Mutating a nanobody against a Buchananella hordeovulneris TNT-related protein

Target, glycohydrolase toxin TNT-related protein (possibly a single domain): MEEVSVNWAPNRGLIPGTEQLFTRLADFTAAFGDIVDRVGHPGGRFFEVQVNGRPLTIGQRAIDPRRAVEPLYRYRIVDLPPGWAIRVGTIAPALGGRGGGTQIQILDQLGGAKTALALVDKGVLVSWPTSR

Starting nanobody, numbered sequentially rather than by an antibody scheme: QVQLVESGGGLVQPGGSLRLSCAASGINFRASVVGWYRQAPGKQRELVARSFSEKYLEYADSVKGRFTISRDNDKSTVYLQMNSLKPEDTAVYYCNIASEDPEYDEPEYSWGQGTQVTVSS

The predicted pose of the binder on its target:
């Protein structure tokens, strides 16, 4: 991976004032369910919450429309270790999309947002749908 | 390339106050989760206070009501105001910054060298 300094969108691409932090999985699941997904390979650190079992549209994710051809990877959150947190926010309009989806990151005990690969390896996420 | 410099430690009597500072360079401080940790001799390093953002702060139970974490994003500096200090607060205090990388790859963690706080009569 090339080392690149990337300018983050204002407020991580989220609507100001919508950030929430969950330290208990049960509280998160009660509010948002336990199914999240991402467009793009599992080396990424951002996820969106599915609504009524349906993935968000590209416009609701406010990502580059050219990414519509990338695979969708689905996960179930099955654990949140002590000292970890789920950071949640509402996606702002961007890149021709209206936003409005719910974005999350899962932060470890030092506050670092973990990749899907690391979260599956740690047992925080399980791939969905996956046979074992 | 990332450097963290802690300062503000020292010797203080019980009930006293100290203000720790951690100045960061070489990192996107505004996007980072920042925190203070401490390690007493013979013990494991433990969380003291952590700032996920300007709004979301976390404190260890043992310091709630006595310690306050704050950040100045324009100066890339995180602070720990320590009031009502007790002998059991004696430790080396470390700052840690977990930067948010681009969309891909694992986060980077950076630690300062530590600053000694000694609370003694």
């Amino acid at each position: 991976m090339e080392e690149v300094s990337v300018n983050w969108a204002p407020n991580r691409g989220l609507i100001p004032g919508t950030e929430q932090l969950f330290t208990r999985l049960a509280d998160f699941t009660a509010a948002f369910g336990d199914i999240v997904d991402r467009v793009g390979h599992p080396g990424g650190r951002f996820f969106e919450v599915q609504v009524n079992g349906r993935p968000l549209t590209i416009g609701q994710r406010a990502i580059d429309p050219r990414r519509a051809v990338e695979p969708l990877y689905r996960y179930r959150i099955v654990d949140l270790p002590p000292g970890w947190a789920i950071r949640v926010g509402t996606i702002a309009p961007a890149l021709g999309g209206r936003g409005g989806g719910t974005q999350i990151q899962i932060l470890d005990q030092l506050g670092g947002a973990k990749t899907a690969l690391a979260l599956v390896d740690k047992g925080v996420l399980v791939s969905w749908p996956t046979s074992r | 390339q990332v450097q963290l410099v802690e300062s503000g430690g020292g010797l203080v009597q019980p009930g006293g106050s100290l203000r720790l500072s951690c100045a960061a360079s070489g990192i996107n401080f505004r996007a980072s989760v920042v925190g203070w940790y401490r390690q007493a001799p013979g013990k494991q390093r433990e969380l003291v206070a952590r700032s996920f953002s300007e709004k979301y702060l976390e404190y260890a139970d043992s310091v709630k009501g006595r310690f306050t974490i704050s950040r100045d994003n324009d100066k890339s500096t995180v602070y720990l105001q320590m009031n009502s200090l007790k002998p059991e607060d004696t430790a080396v205090y470390y700052c840690n910054i977990a930067s948010e990388d681009p969309e891909y790859d694992e986060p980077e963690y950076s630690w300062g060298q530590g600053t000694q706080v000694t609370v003694s009569s």

All structures and binding outcomes here were predicted from modeled complexes, not measured.

Round 1. V33N and E100F were made in the starting nanobody, the initial baseline. V33, in CDR1, had rested against target G111, while E100, in CDR3, had touched target W8 and formed salt bridges with R12 and R87. The variant was predicted to bind less strongly than the baseline and was dropped. It could not be placed reliably, so its contacts were unknown. A bulky, uncharged ring may have fitted poorly beside the arginines.

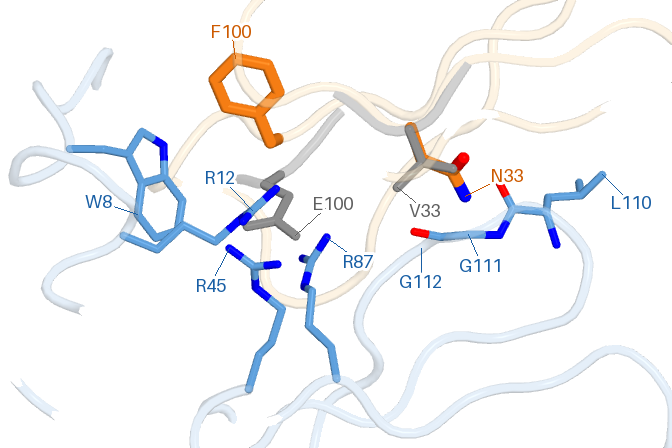
E100F and V33N overlaid on the earlier pose near target W8, R12, R87 and G111, with old side chains gray, new ones orange and target residues blue. Here and below, any dashes link polar atoms that lie close in one sampled model; the discussion ignores those that don't recur across predictions.

Round 2. Y56A and D105Y were combined. In CDR2, Y56 had lain against target E19, Q20 and L21 and hydrogen-bonded to the E19 backbone. The backbone of D105, in CDR3, had bonded to target G43 and R45. Judged against the baseline, the pair conferred diminished predicted binding. No dependable pose emerged. Alanine may have been too small to cover the patch Y56 had occupied.

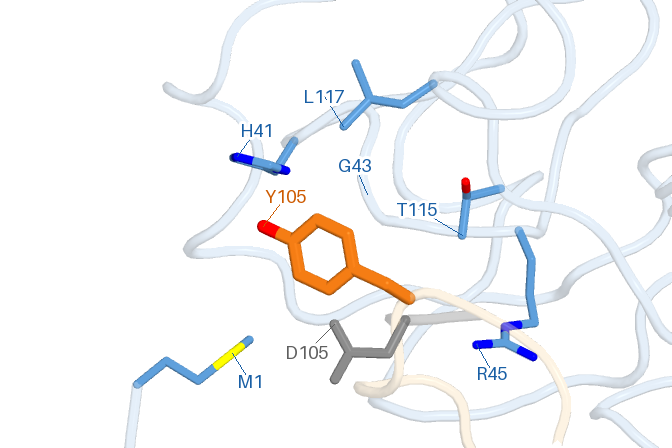
D105Y near target H41, G43 and R45.

Round 3. P102D and Y109H both altered CDR3. P102 had touched target V6 and hydrogen-bonded through its backbone to R45. Y109 had hydrogen-bonded to target D108 and leaned on D108, L110 and G112. Per the model, binding moved downward, and the pose was uncertain. Losing proline may have loosened the loop, or histidine may have fallen short of tyrosine's reach.

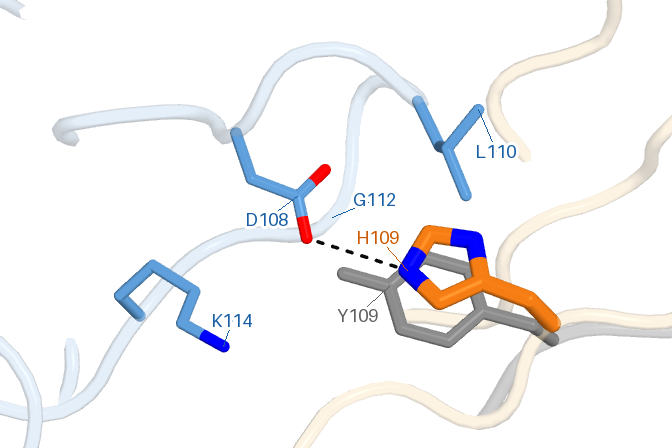
Y109H near target D108, L110 and G112.

Round 4. D101T accompanied Y109E in CDR3. D101 had made a backbone hydrogen bond to target R45, and Y109 had spanned target D108, L110 and G112. Put simply, the mutations were expected to make the nanobody stick less tightly. Its position was unresolved, but glutamate would have put negative charge beside target D108, a plausible source of repulsion.

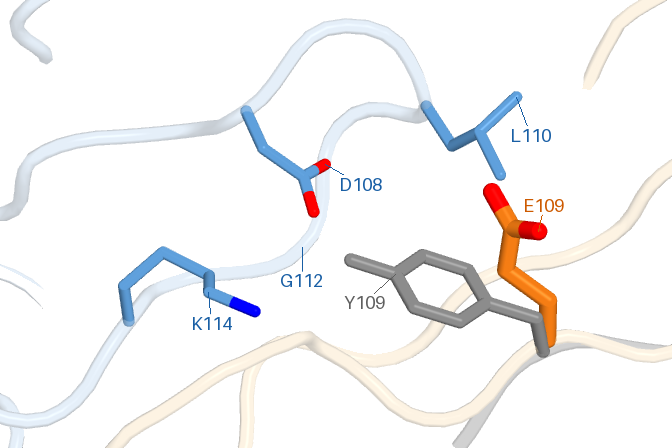
Y109E overlaid on the earlier pose near target D108, L110 and G112.

Round 5. Y56L was paired with E100S. Y56 had covered target E19 through L21, and E100 had engaged target W8, R12 and R87. In this model, the pair appeared to leave the nanobody better at binding, and it became the baseline. L56 still lay against target E19 and Q20, while S100 only grazed R45, R87 and nearby residues. Binder Y104 gained a hydrogen bond to target R67, the binder R30 backbone gained one to target R12, and binder P102 left target V6. The salt bridges at position 100 thus seemed dispensable. Smaller side chains may have let the loops settle, though neither mutation could be credited alone.

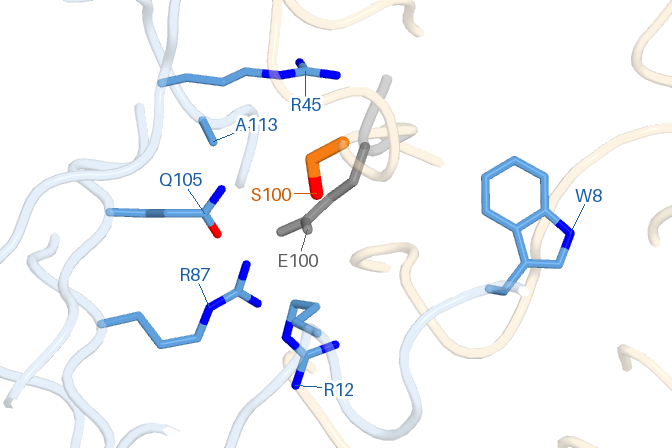
E100S near target W8, R12, R45 and R87.

Round 6. S99R and P107D were introduced into CDR3. S99 had brushed target R45, whereas P107 had sat against target G112, A113 and K114. Swapped into the baseline, the changes impaired predicted binding and were discarded. R99 only skimmed target G112 and A113, and D107 found no consistent partner. Binder E103 lost its salt bridge to target R38, and both it and P102 lost backbone bonds to target R45. New contacts, including a salt bridge from binder E108 to target R45, apparently did not compensate. Proline had probably helped hold the loop's shape.

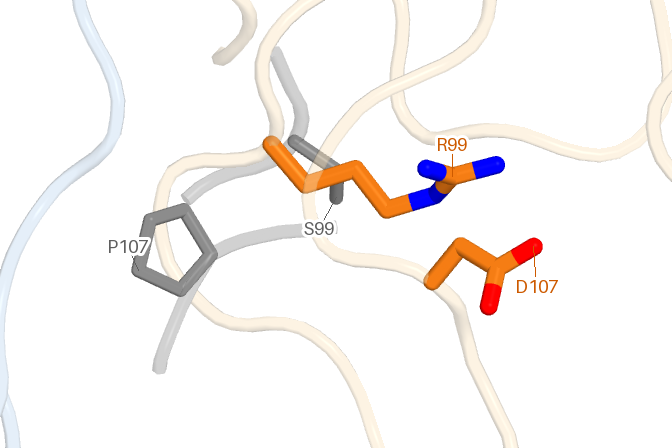
P107D and S99R, with the old binder overlaid on the new pose and no target residue close enough to draw.

Round 7. L56Y was tested with E108Y. L56 had touched target E19 and Q20, while E108, in CDR3, had no lasting contact. The variant was predicted to bind much less strongly than the baseline, and no trustworthy pose was found. Because the starting design had accommodated Y56, its return alone was not an obvious explanation.

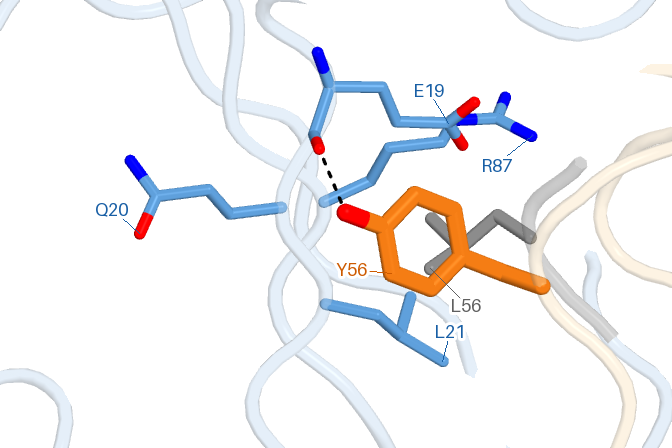
L56Y near target E19, Q20, L21 and R87.

Round 8. R30K and R50L replaced two binder arginines. The backbone of R30, in CDR1, had bonded to target R12, and R50, in CDR2, had bonded to the target Q109 backbone. Against the baseline, the pair conferred sharply diminished computed binding. The complex was poorly defined. Lysine could in principle have kept a backbone bond, whereas leucine's side chain could not donate the bond R50 had made.

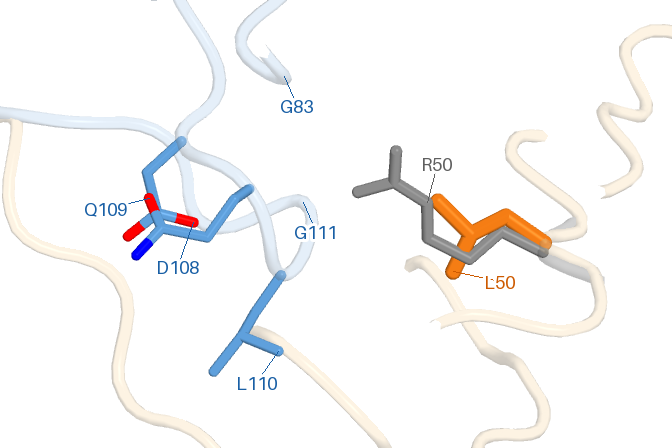
R50L overlaid on the earlier pose near target G83, D108 and Q109.

Round 9. F52I in CDR2 joined D101L in CDR3. F52 had contacted target L21 and L107, with a backbone bond to R87, and D101 had only grazed target W8 and R45. Per the model, binding moved upward, and both mutations were carried forward. I52 nestled against target L21, R87 and L107, while L101 remained peripheral. Binder E58 gained contact with target L21, and binder R30 lost its bond to target R12. Compact isoleucine may have suited the leucine patch, although removing the charge at position 101 could also have contributed.

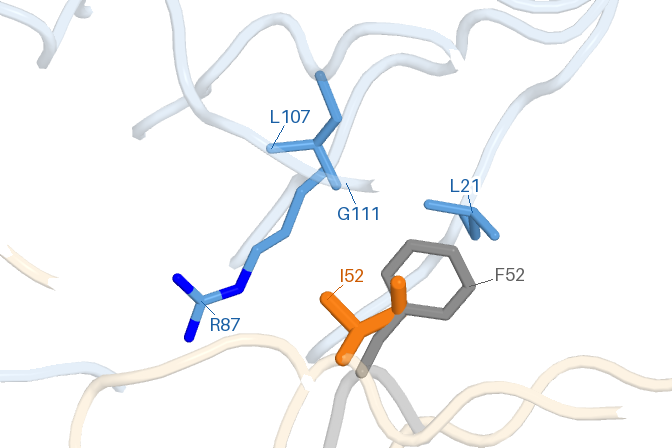
F52I near target L21, R87 and L107.

Round 10. R50Q and P102I were made together. R50 had bonded to the target Q109 backbone, and the P102 backbone to target R45. The nanobody was expected to stick far less tightly than the baseline, and it could not be positioned with confidence. Glutamine may have lacked arginine's reach, while isoleucine would have removed proline's restraint on CDR3.

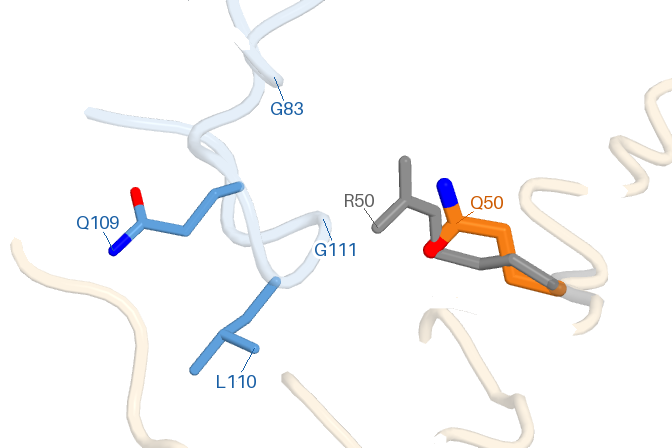
R50Q overlaid on the earlier pose near target G83, Q109 and L110.

Round 11. E58S was combined with Y109R. E58, in CDR2, had touched target L21, and Y109 had retained its contacts with target D108, L110 and G112. In this model, the pair left the nanobody much worse at binding, with no credible pose. Arginine might have paired with target D108, but its flexible chain may have been a poor substitute for a flat ring.

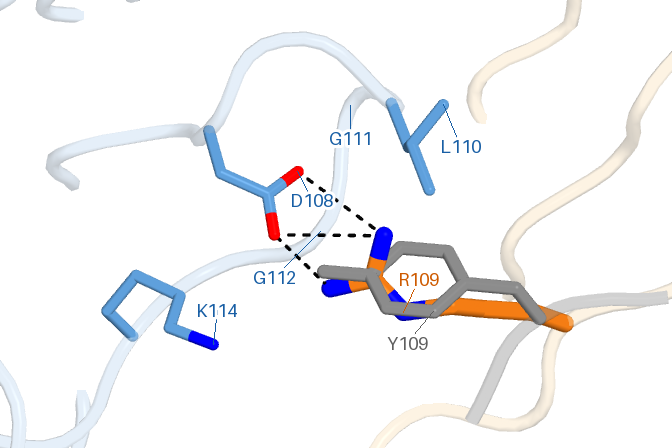
Y109R near target D108, L110, G112 and K114.

Round 12. L56N and E103R came next. L56 had covered target E19 through L21. E103, in CDR3, had formed salt bridges with target R38 and R67, bonded backbone to backbone with R45, and rested on F46. Swapped into the baseline, the changes severely impaired predicted binding. The pose was indeterminate, but reversing the charge beside two target arginines was a likely cause. Asparagine also offered less nonpolar surface than leucine.

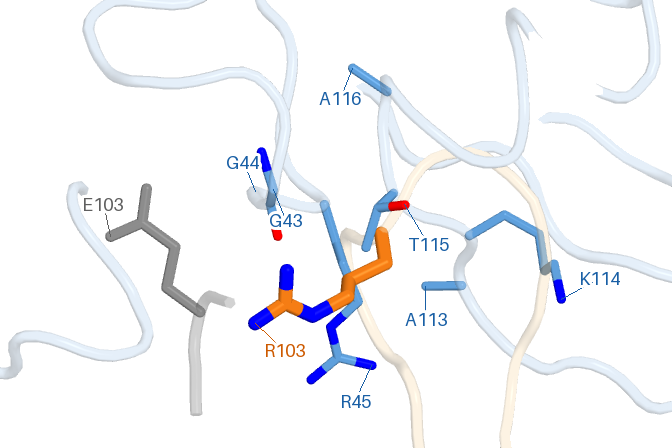
E103R overlaid on the earlier pose near target G44, R45 and K114.

Round 13. Y104R and Y109N replaced two CDR3 tyrosines. Y104 had hydrogen-bonded to target R38 and R67 and lain across H41, G43 and G44. Y109 had met target D108, L110 and G112. It seemed from the model that the variant bound far less strongly than the baseline. No reliable arrangement emerged. R104 may have been repelled by the arginines, and N109 offered little surface for packing.

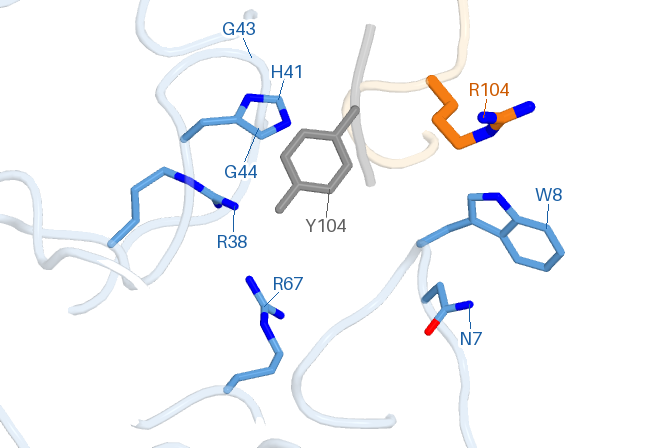
Y104R overlaid on the earlier pose near target R38, H41, G43 and R67.

Round 14. S100G was paired with Y109L. S100 had brushed target R45, while Y109 had bonded to target D108 and touched L110 and G112. Judged against the baseline, the pair greatly diminished predicted binding and left the pose unclear. Glycine may have made CDR3 too flexible, and leucine, though hydrophobic, lacked a hydroxyl for target D108.

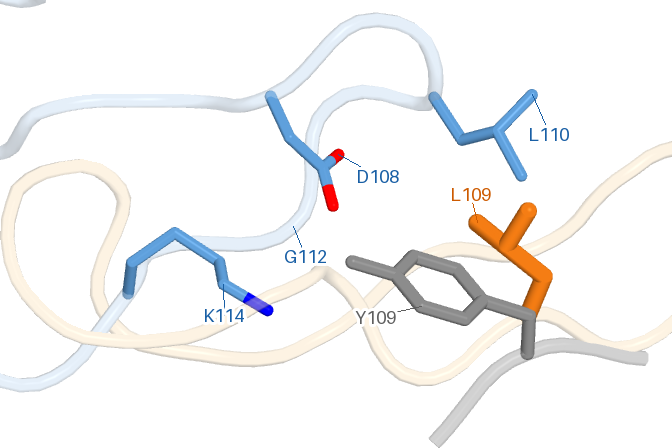
Y109L overlaid on the earlier pose near target D108, L110 and G112.

Round 15. N96W and L101H altered CDR3. N96 had made only glancing contact with target L110, as had L101 with target W8 and R45. Per the model, binding moved steeply downward, and the placement was unreliable. Those faint contacts did not explain the loss, though tryptophan may have crowded the base of the loop.

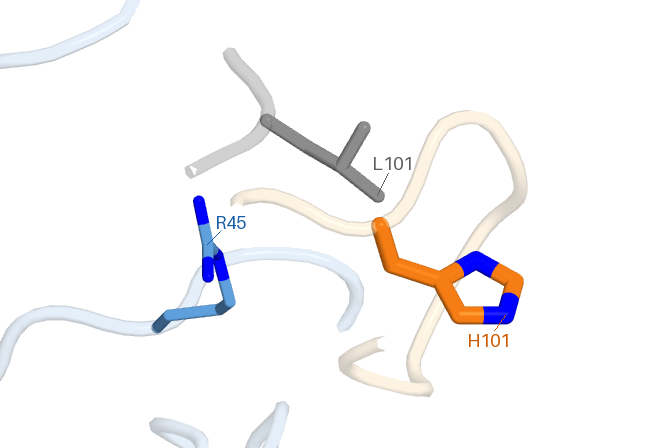
L101H overlaid on the earlier pose near target R45.

Round 16. L56Y and P102D were tried together. L56 had rested on target E19 through L21, and the P102 backbone had bonded to target R45. The nanobody was expected to stick much less tightly than the baseline, and no clear pose formed. Each replacement of P102 had accompanied a loss, consistent with a role in shaping the loop, although none was tested alone.

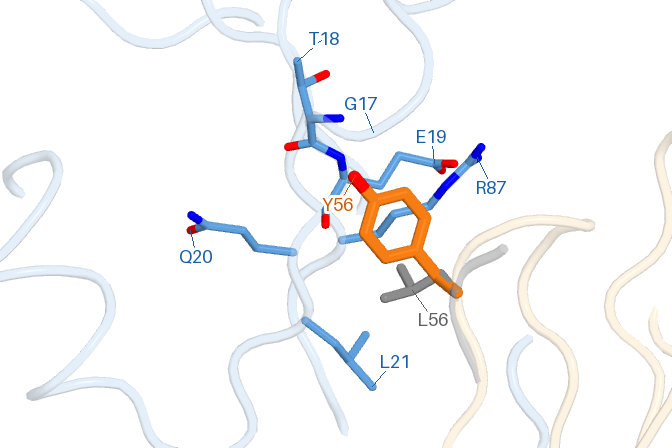
L56Y overlaid on the earlier pose near target E19, Q20 and L21.

Round 17. R50T accompanied Y104L. R50 had reached the target Q109 backbone, while Y104 had bonded to target R38 and R67 and covered H41, G43 and G44. In this model, the pair left the nanobody far worse at binding. Its contacts could not be established. Threonine was probably too short to replace arginine, and leucine could not reproduce tyrosine's hydrogen bonds.

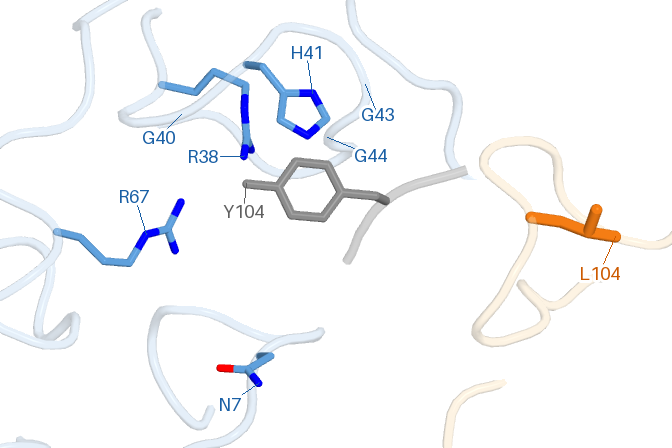
Y104L overlaid on the earlier pose near target R38, H41, G43 and R67.

Round 18. N28A was combined with E58N. N28, in CDR1, had no persistent target contact, and E58 had touched target L21. Swapped into the baseline, the changes boosted predicted binding and were kept. A28 still had no steady partner, N58 stayed against target L21, and binder R50 gained a hydrogen bond to the target D108 backbone. CDR2 may have settled slightly differently, but the contacts did not reveal which mutation helped.

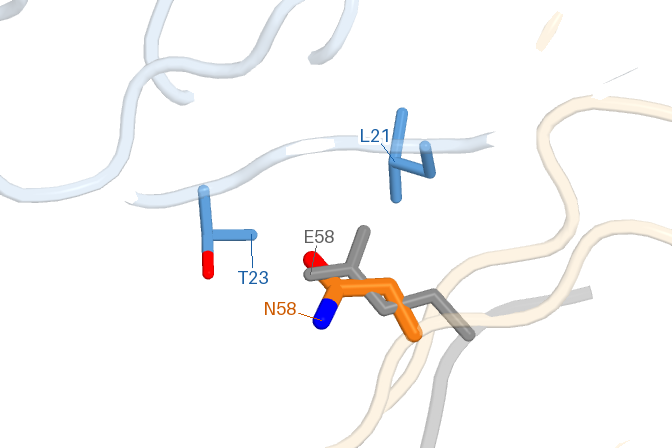
E58N near target L21 and T23.

The best design carried N28A, F52I, Y56L, E58N, E100S and D101L. It was predicted to bind far better than the start, although its modeled interface was only moderately confident.

Final sequence: QVQLVESGGGLVQPGGSLRLSCAASGIAFRASVVGWYRQAPGKQRELVARSISEKLLNYADSVKGRFTISRDNDKSTVYLQMNSLKPEDTAVYYCNIASSLPEYDEPEYSWGQGTQVTVSS

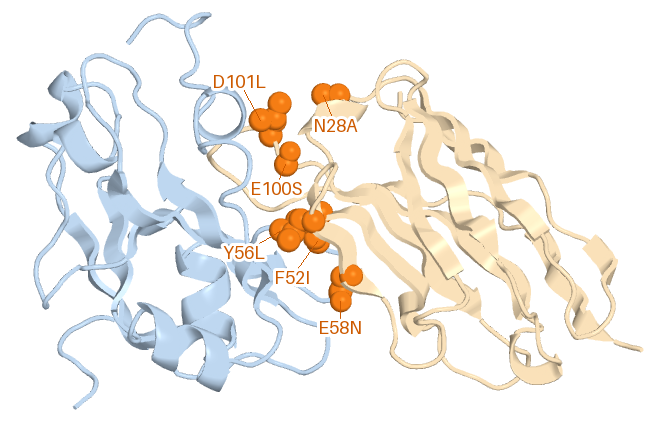
The final complex, with the target pale blue, the binder pale orange and side chains that differ from the start shown as orange spheres.

Because mutations came in pairs, preferences at single positions remained inferences. The predictions favored a CDR3 with acidic E103 facing target R38 and R67, and with tyrosines supplying both a ring and a hydroxyl: Y104 by the same arginines, and Y109 by target D108 and L110. Binder P102 and P107 appeared to shape this loop, whose backbone bonded to target G43 and R45. Binder E106, never varied, paired with target K114.

In CDR2, the predictions favored long R50 donating hydrogen bonds to the target backbone, with aliphatic I52 and L56 and neutral N58 around target L21. Small, polar S100 and nonpolar L101, which ended up against target W8, completed the preferred set. The predictions argued against positive charge at binder positions 103 and 104, replacing R50, Y109 or either proline, and adding bulky rings at positions 96 and 100.